Side-chain swaps in an antibody Fv directed at a stress responsive alpha/beta barrel protein

The starting design was an antibody Fv set against the loop, helix and strand surface of a stress responsive alpha/beta barrel protein from Actinomycetes, possibly a single domain of it. All structures and changes in binding were computed, not measured.

Target: MISHLAVFRWHDDVDPADVERLCAALATLPAQIPELASYRFGPDLGLRAGNADFGVLAQLPDAAAVATYLDHPAHQDVVRTFTSVMVAQRATVQFVSG

Starting design: VH: QVQLVQSGAEVKKPGSSVKVSCKASGGSSTDAPVSWVRQAPGQGLEWMGWIKILIESTNYAQKFQGRVIITADESSNTAYMELNSLKSEDTAVYYCAKNLIRYLDNPNLSEKIPMAIWGQGTMVTVSS VL: DIVLTQTPLSLPVSLGDQASISCRSSQSVLNKNGEYNLHWYLQKPGQSPKLLIYKASNRASGVPDRFSGSGSGTDFTLKISRVEAEDLGVYFCSQSGKGGRTTFGAGTKLELK

Co-folded model of the target and the binder:
Amino acid sequence: MISHLAVFRWHDDVDPADVERLCAALATLPAQIPELASYRFGPDLGLRAGNADFGVLAQLPDAAAVATYLDHPAHQDVVRTFTSVMVAQRATVQFVSG
Amino acid sequence: QVQLVQSGAEVKKPGSSVKVSCKASGGSSTDAPVSWVRQAPGQGLEWMGWIKILIESTNYAQKFQGRVIITADESSNTAYMELNSLKSEDTAVYYCAKNLIRYLDNPNLSEKIPMAIWGQGTMVTVSS
Amino acid sequence: DIVLTQTPLSLPVSLGDQASISCRSSQSVLNKNGEYNLHWYLQKPGQSPKLLIYKASNRASGVPDRFSGSGSGTDFTLKISRVEAEDLGVYFCSQSGKGGRTTFGAGTKLELK
């Protein structure tokens, strides 16, 4: 099992309504991408200063499934509509998890 | 290079409405917000609001809330600003301006450069 | 809304002078990424505004290095090391607050003595 973790910091012009719409769009992806074993996401809780703004955690069975998720038309549409205009800083990592 | 070309000058009567267009060429208008800014003769700059076209989100300055409607047509790369219930005080040059998103050497980083590209301005005259 | 106060409102100069324009904000313009959302524009007569400096100190593309921006907190300065004729016009500071809500200073007219 592979975890794909993405962590975002927003541009200043991003507001809570934008984040809410992103969440609604992300919520549609598990039904469209059956390779997703688990899909969790949401805004940072603000528990510590210096935290990023948003996290996405996807769990997939193997590296081929990771590529399928990242290149999937539904995922790319979310990226084009939201994250490409919202994200100032992005960090991603894929690691073995079990 | 993105260029913003606005519709031509208009003369309006008080109580009417005006709709100014702002067409982007040489690139996309949808990748960053488009703002509307006006300038009355001999006066400073006044931000009216902006639109995030793909997200379908707008934000208006309090002074114009209820009178301004900012819209866009993604397929034509055109943003619009409509100002209703015109008064003589609304006589001004109306500008559109676009932020740019610049991706740094590290593709995980971008910066938004505020109102980096401006249209040529549209004179709107409100007189009886 | 954040109020920006520019001083002076008029700045007479001779060509070759150093010029300094101040912008004070009614509250901090520091964002959570450590950037100051304070920007500078020049409007020459009959033209649209042109971005000079963004986020306090970054020169926009094509802006000569005789322009520099500095400041922190609520106090910001635009400097021109040697004024040239093409630098004449009205300088506006602006801020882009939370959600991109923008305000402008009243402007500083840079003009020949």

Heavy and light chain residues carry the prefixes H: and L:, and target residues carry none. Numbering is sequential along each chain.

In CDR-H2, H:Lys52 formed salt bridges with Asp15 and Asp18, H:Ile55 packed against Asp18 and Phe82, and H:Ser57 hydrogen-bonded to Asp18. CDR-H3 made backbone hydrogen bonds with the strand residues Ala88 and Arg90, and its H:Lys112 paired with Asp13. The light chain surrounded Asp12, and L:Lys32 reached Asp53. Each trial was built from the best design so far, called the parent.

Trial 1. The L:N31R variant was predicted to bind neither more nor less strongly than the parent, and was not kept. In CDR-L1, a hydrogen bond to Asp12 became a salt bridge, and L:Glu35 no longer lay near that carboxylate. The charge pair may have been worth little more than the neutral bond once desolvation was paid for.

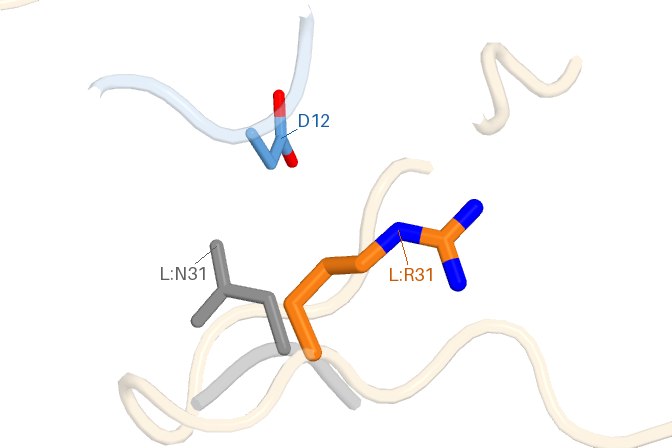
L:N31R beside Asp12, with the old side chain in gray, the new one in orange and the target in blue. These views use one predicted model apiece and draw its polar contacts as dashes; the text goes by what most predictions agree on, which may be fewer bonds.

Trial 2. For H:I55L + H:S57P + H:I101R + H:L109I, predicted affinity declined, and the parent stood. Leucine preserved the contacts at H:55, but H:Pro57 lacked a hydroxyl for Asp18 and rested against Arg21. In CDR-H3, H:Arg101 traded packing on Val85 for contact with Ser84, H:Tyr103 lost its bond to the Ser84 backbone, and H:Ile109 drew away from Gln89. Any of these losses could have contributed.

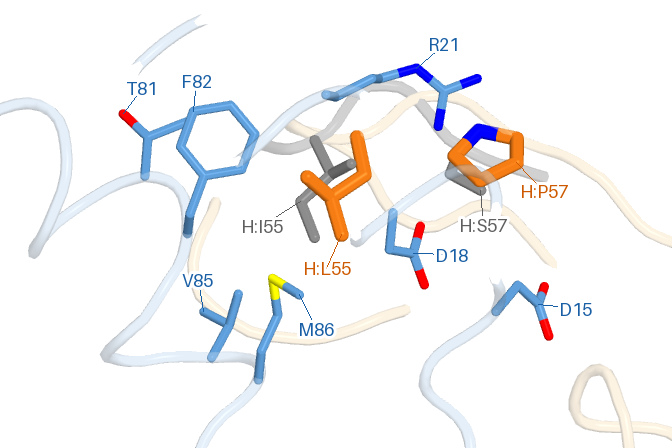
H:I55L and H:S57P among Asp18, Arg21, Phe82 and neighbouring target residues.

Trial 3. Modelling of H:S57R + H:L109R + L:N33Y indicated improved binding, and this became the parent. H:Arg57 replaced the serine hydrogen bond with salt bridges to Asp15 and Asp18 and lay along Ala17, although close to the like-charged Arg21. L:Tyr33 packed on Arg9 and bonded to Asp53, whereas asparagine had only grazed the target. H:Arg109 made little contact. The first and last swaps were plausible contributors, but neither was isolated.

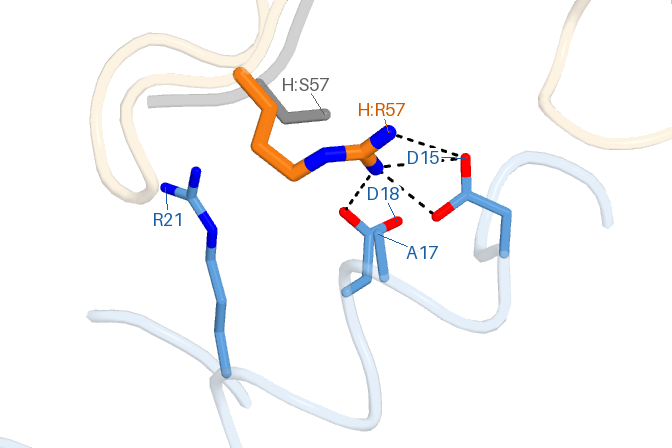
H:S57R with Asp15, Ala17, Asp18 and Arg21.

Trial 4. The L:G100F variant was computed to bind about as well as the parent and was set aside. The ring packed on Asp13, which the CDR-L3 glycine had scarcely reached, while the H:Glu56 backbone lost a bond to Arg21. A charged loop residue probably offered the ring little hydrophobic surface.

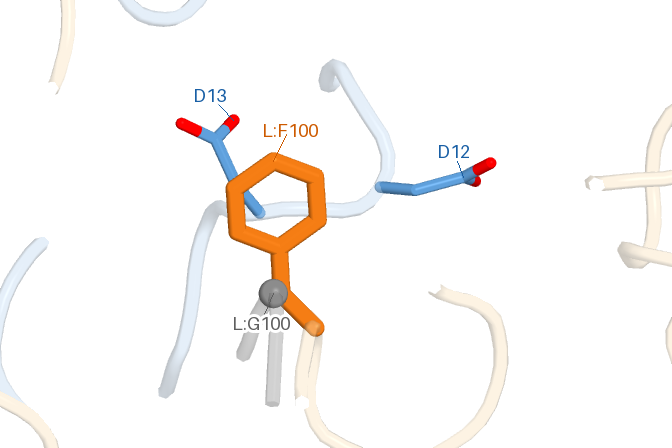
L:G100F near Asp12 and Asp13.

Trial 5. With L:G97H, predicted affinity did not depart from that of the parent, which was retained. This CDR-L3 glycine had only brushed Asp12, and histidine found no steady partner. H:Arg109 settled against Gln89 without evident benefit.

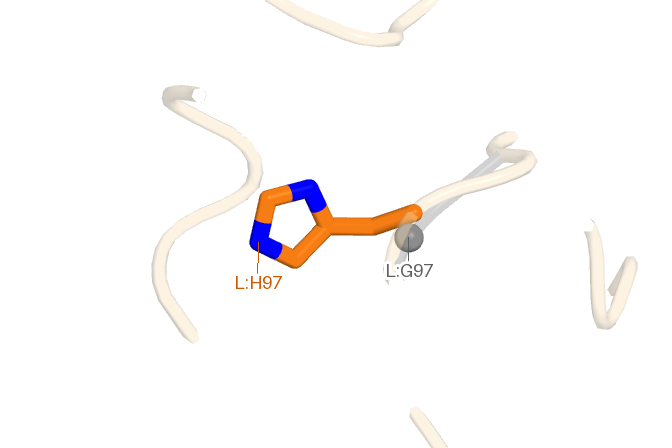
L:G97H, with no target residue close enough to be drawn.

Trial 6. Modelling of H:L54N + H:E56R + H:N108F + L:Y33F showed essentially unaltered binding, so none was adopted. H:Asn54 still packed on Thr81, while H:Arg56 lost the backbone bond to Arg21. H:Phe108 kept the main-chain bond to Arg90 and added packing on Val87. Without a hydroxyl, L:Phe33 gave up Asp53 but lay against Arg9, Ala88 and Gln89. Added packing may have offset the lost polar contacts.

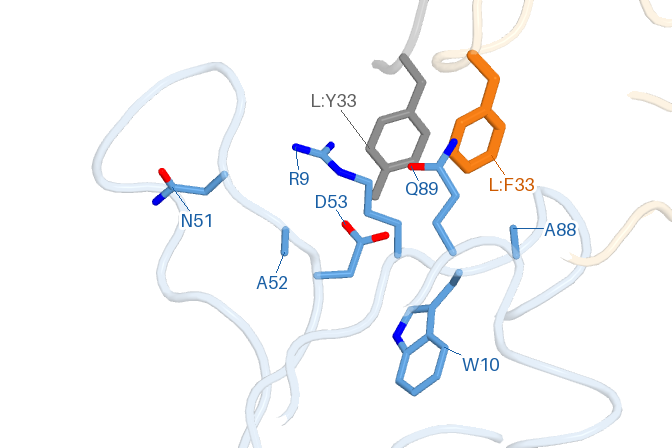
L:Y33F with Arg9, Trp10, Asp53, Ala88 and Gln89 among the target residues drawn.

Trial 7. The H:D31E + H:R57P + H:P107M + H:S110M variant was predicted to be the weaker binder and was dropped. Proline removed the salt bridges from H:57, though H:Lys52 picked up Asp15. H:Met110 packed on Val87 and Ala88 but lost the serine's bonds to His11 and the Val87 backbone. H:Met107 exchanged packing on Arg90 for a backbone bond, and H:Glu31 stayed peripheral. The polar losses were a likely cause.

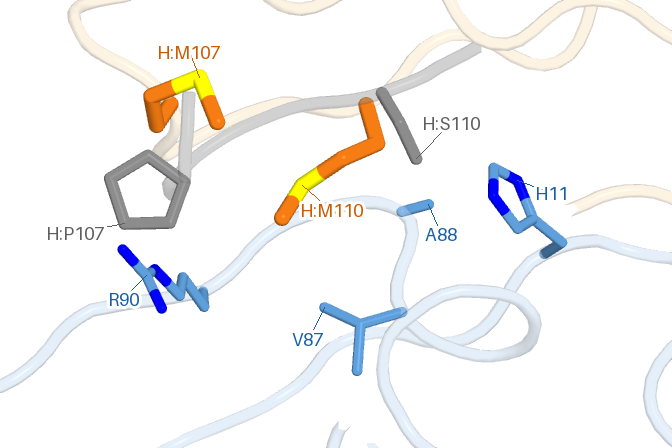
H:S110M and H:P107M beside His11, Val87, Ala88 and Arg90.

Trial 8. For H:P107I + H:S110G + L:K32R, predicted affinity fell, and the parent was kept. H:Ile107 still packed on Arg90, and L:Arg32 still paired with Asp53. H:Gly110 retained the main-chain bond to Ala88 but lost His11 and Val87, as methionine had lost its bonds to them. This suggested a role for the serine hydroxyl, although H:107 changed in both trials and contacts also shifted elsewhere.

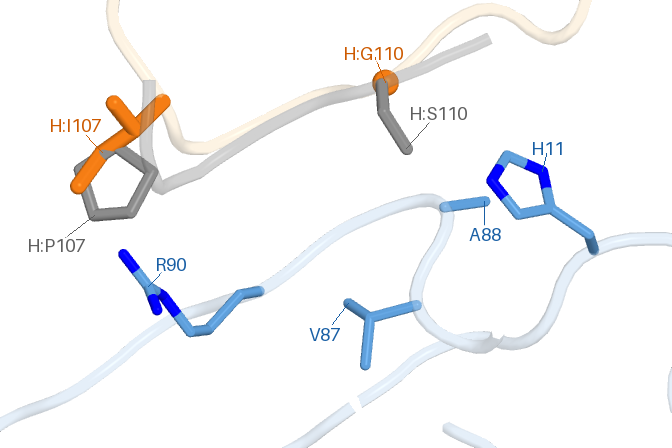
H:S110G and H:P107I beside His11, Val87, Ala88 and Arg90.

Trial 9. Modelling of H:R57S + H:K112R + L:Y33D left binding about level, and the parent stood. H:Ser57 gave up the salt bridges for a hydrogen bond to Asp18. H:Arg112 preserved the lysine's links to Asp13 and the Val85 backbone. L:Asp33 replaced ring packing and the Asp53 bond with a salt bridge to Arg9. Either the swaps compensated for one another, or the parent's side chains were replaceable.

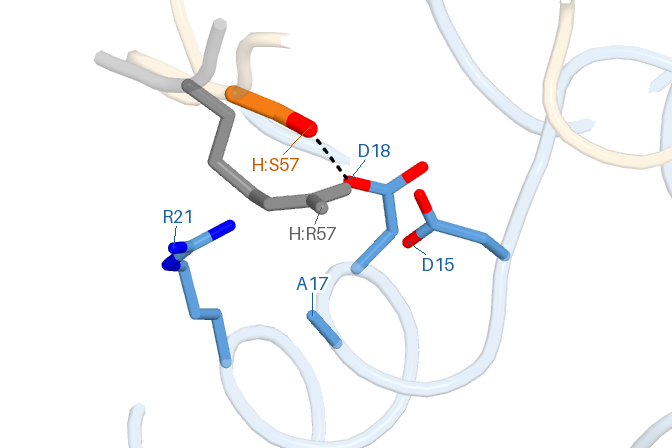
H:R57S with Asp15, Ala17, Asp18 and Arg21.

Trial 10. The H:R57T variant was predicted to be the stronger binder and became the parent. Threonine hydrogen-bonded to Asp18 and kept the packing on Ala17, Asp18 and Arg21 without placing a positive charge beside Arg21. H:Lys52 regained Asp15 and H:Trp50 packed on Asp13, although L:Tyr33 lost Asp53. A compact, neutral side chain apparently suited this mixed-charge helix better than arginine.

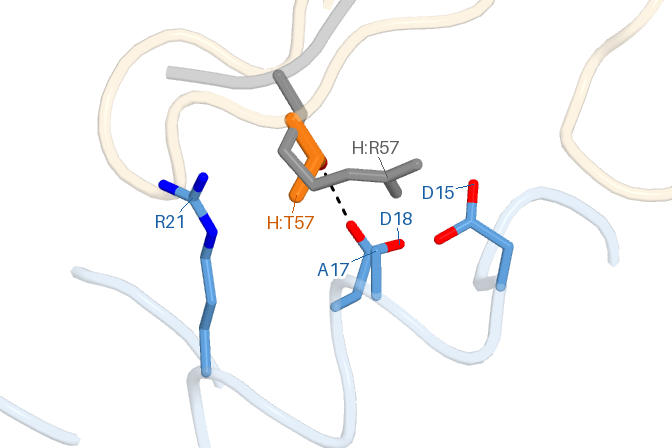
H:R57T with Asp15, Ala17, Asp18 and Arg21.

Trial 11. For H:T57Y + H:R102K + H:N108D + H:R109F, predicted affinity dropped sharply, and the set was rejected. H:Tyr57 bonded to Asp15 instead of Asp18, while H:Lys52 lost its Asp15 salt bridge and both it and H:Trp50 lost packing on Asp13. H:Asp108 gained a salt bridge to Arg90, H:Phe109 packed on Gln89, and H:102 remained out of contact. The bulky ring may have displaced its neighbours, but it was not tested alone.

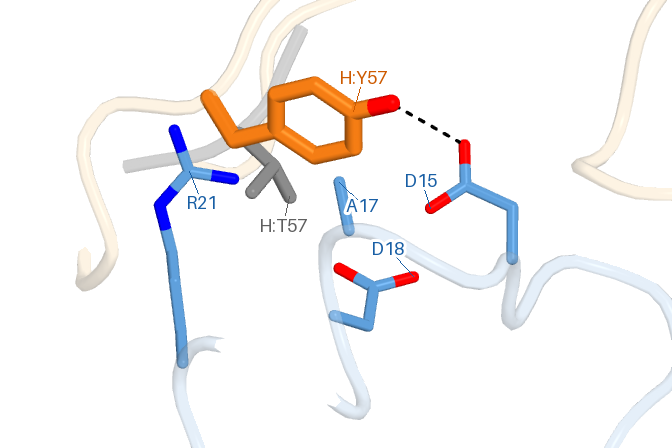
H:T57Y with Asp15, Ala17, Asp18 and Arg21.

Trial 12. Modelling of H:P107E + L:Y33E indicated improved binding, and both swaps were carried forward. H:Glu107 only skirted Arg90. L:Glu33 lost the tyrosine's packing on Arg9, Ala88 and Gln89 and its bond to the Trp10 backbone, and sat near the like-charged Asp12. H:Tyr103 gained packing on Ser84, but the contacts did not explain the improvement.

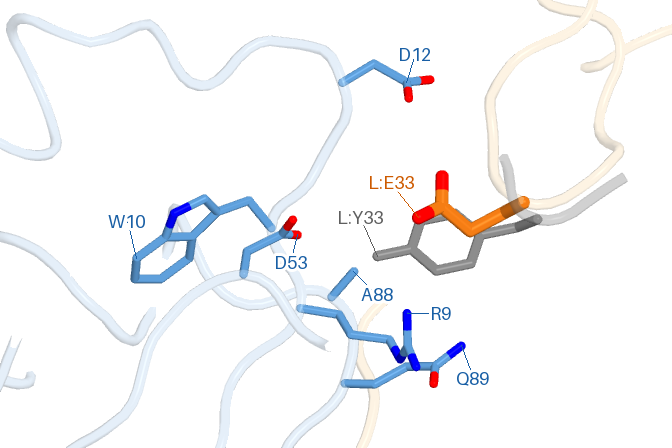
L:Y33E with Arg9, Trp10, Asp12, Asp53, Ala88 and Gln89.

Trial 13. The H:I55A + H:E56G + H:N108D + H:R109L variant was predicted to bind far more weakly and was discarded. In the parent, H:Ile55 had packed among Asp18, Arg21, Phe82 and Met86, H:Glu56 had grazed Arg21, H:Asn108 had bonded to Arg90, and H:Arg109 had rested on Gln89. The variant could not be placed reliably on the target, so its contacts were unknown. H:N108D had now appeared in both steep declines, though never alone.

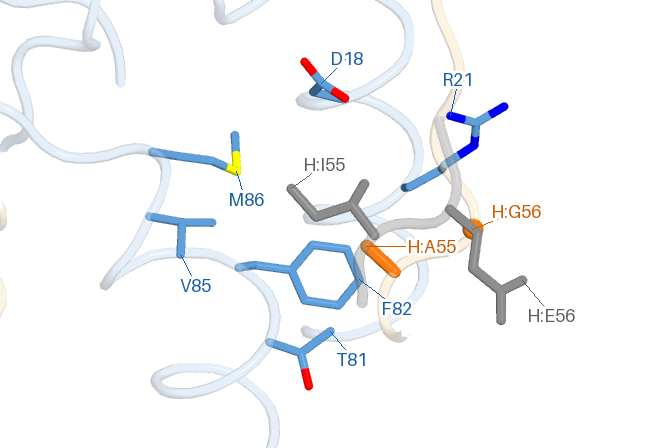
H:I55A and H:E56G with Asp18, Arg21, Thr81, Phe82, Val85 and Met86.

Trial 14. With H:I55A + L:K32R, predicted affinity declined, and the parent remained. H:Ala55 kept only its packing on Phe82. H:Trp50 and H:Lys52 lost contacts with Asp13, and the Asp15 salt bridge broke. L:Arg32 held Asp53 and added a bond to the Trp10 backbone, but approached the like-charged Arg9. The contact losses centred on CDR-H2.

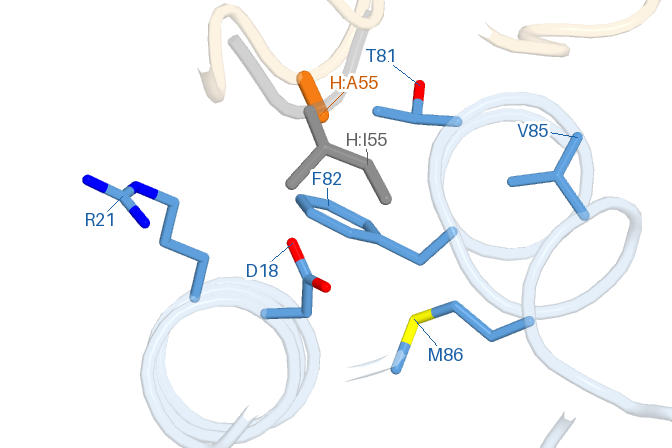
H:I55A with Asp18, Arg21, Thr81, Phe82, Val85 and Met86.

Trial 15. Modelling of H:I55A alone showed impaired binding, and isoleucine was retained. Alanine hardly reached Thr81 and Phe82, and the same H:Trp50 and H:Lys52 contacts disappeared. This swap could therefore account for the decline in trial 14. The larger side chain appeared both to fill the space between the helices and to steady CDR-H2.

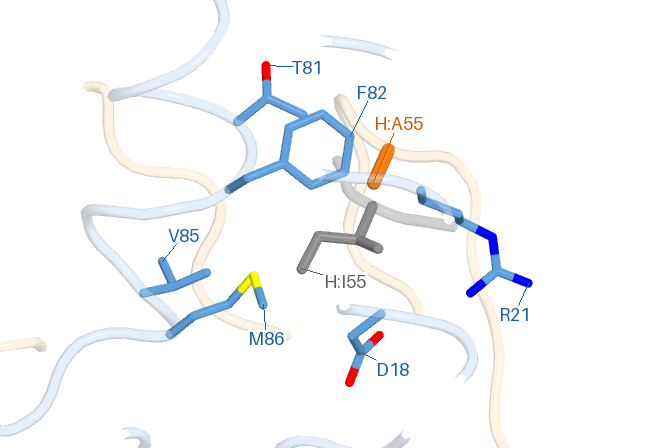
The single swap H:I55A with Asp18, Arg21, Thr81, Phe82, Val85 and Met86.

Trial 16. The H:A32P + H:E107G + L:K32R + L:E33Y variant was predicted to be the stronger binder and replaced the parent. L:Tyr33 removed the charge near Asp12 and restored packing on Arg9, Ala88 and Gln89. Both it and L:Arg32 bonded to the Trp10 backbone, and the arginine kept the Asp53 salt bridge despite lying near Arg9. H:Pro32 made no steady contact, and H:Gly107 only grazed Arg90. CDR-L1 offered the most visible explanation, but tyrosine had been removed with a gain in trial 12, so the heavy-chain swaps may also have mattered.

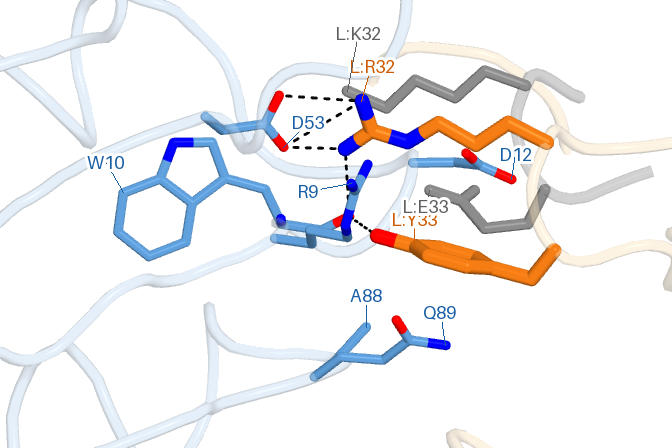
L:E33Y and L:K32R with Arg9, Trp10, Asp12, Asp53, Ala88 and Gln89.

The trial 16 design was the best overall, with a confidently modelled interface and far better predicted binding than the start. Its net swaps were H:A32P + H:S57T + H:P107G + H:L109R + L:K32R + L:N33Y.

Final design: VH: QVQLVQSGAEVKKPGSSVKVSCKASGGSSTDPPVSWVRQAPGQGLEWMGWIKILIETTNYAQKFQGRVIITADESSNTAYMELNSLKSEDTAVYYCAKNLIRYLDNGNRSEKIPMAIWGQGTMVTVSS VL: DIVLTQTPLSLPVSLGDQASISCRSSQSVLNRYGEYNLHWYLQKPGQSPKLLIYKASNRASGVPDRFSGSGSGTDFTLKISRVEAEDLGVYFCSQSGKGGRTTFGAGTKLELK

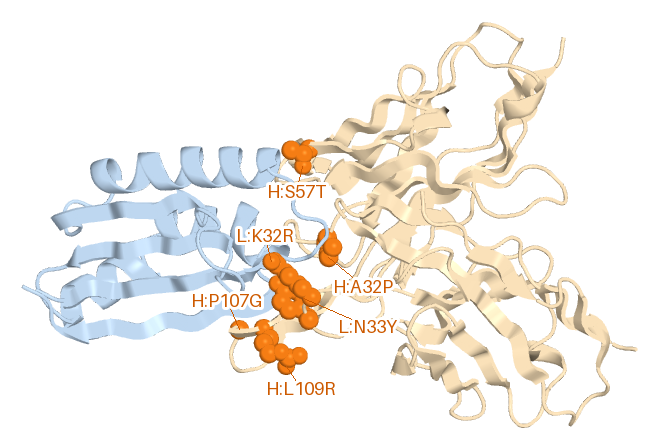
The whole final complex, with the target in pale blue, the binder in pale orange and side chains that differ from the start as orange spheres.

The predictions most clearly favored two features of CDR-H2, each supported by a single swap. One was a sizeable aliphatic residue at H:55, against Phe82 and Met86. The other was threonine at H:57, bonding to Asp18 while H:Lys52 paired with Asp15 and Asp18. Combined swaps suggested keeping the hydroxyl of H:Ser110 for His11 and Val87, and H:Asn108 at Arg90. Positive side chains at H:112 and L:32 stayed paired with Asp13 and Asp53. Tyrosine at L:33 fitted against Arg9, Ala88 and Gln89, although other residues were tolerated there.

The predictions disfavored alanine at H:55 and, less certainly, proline or tyrosine at H:57, glycine or methionine at H:110, and aspartate at H:108. Larger side chains at L:31, L:97 and L:100, around Asp12 and Asp13, brought no predicted gain.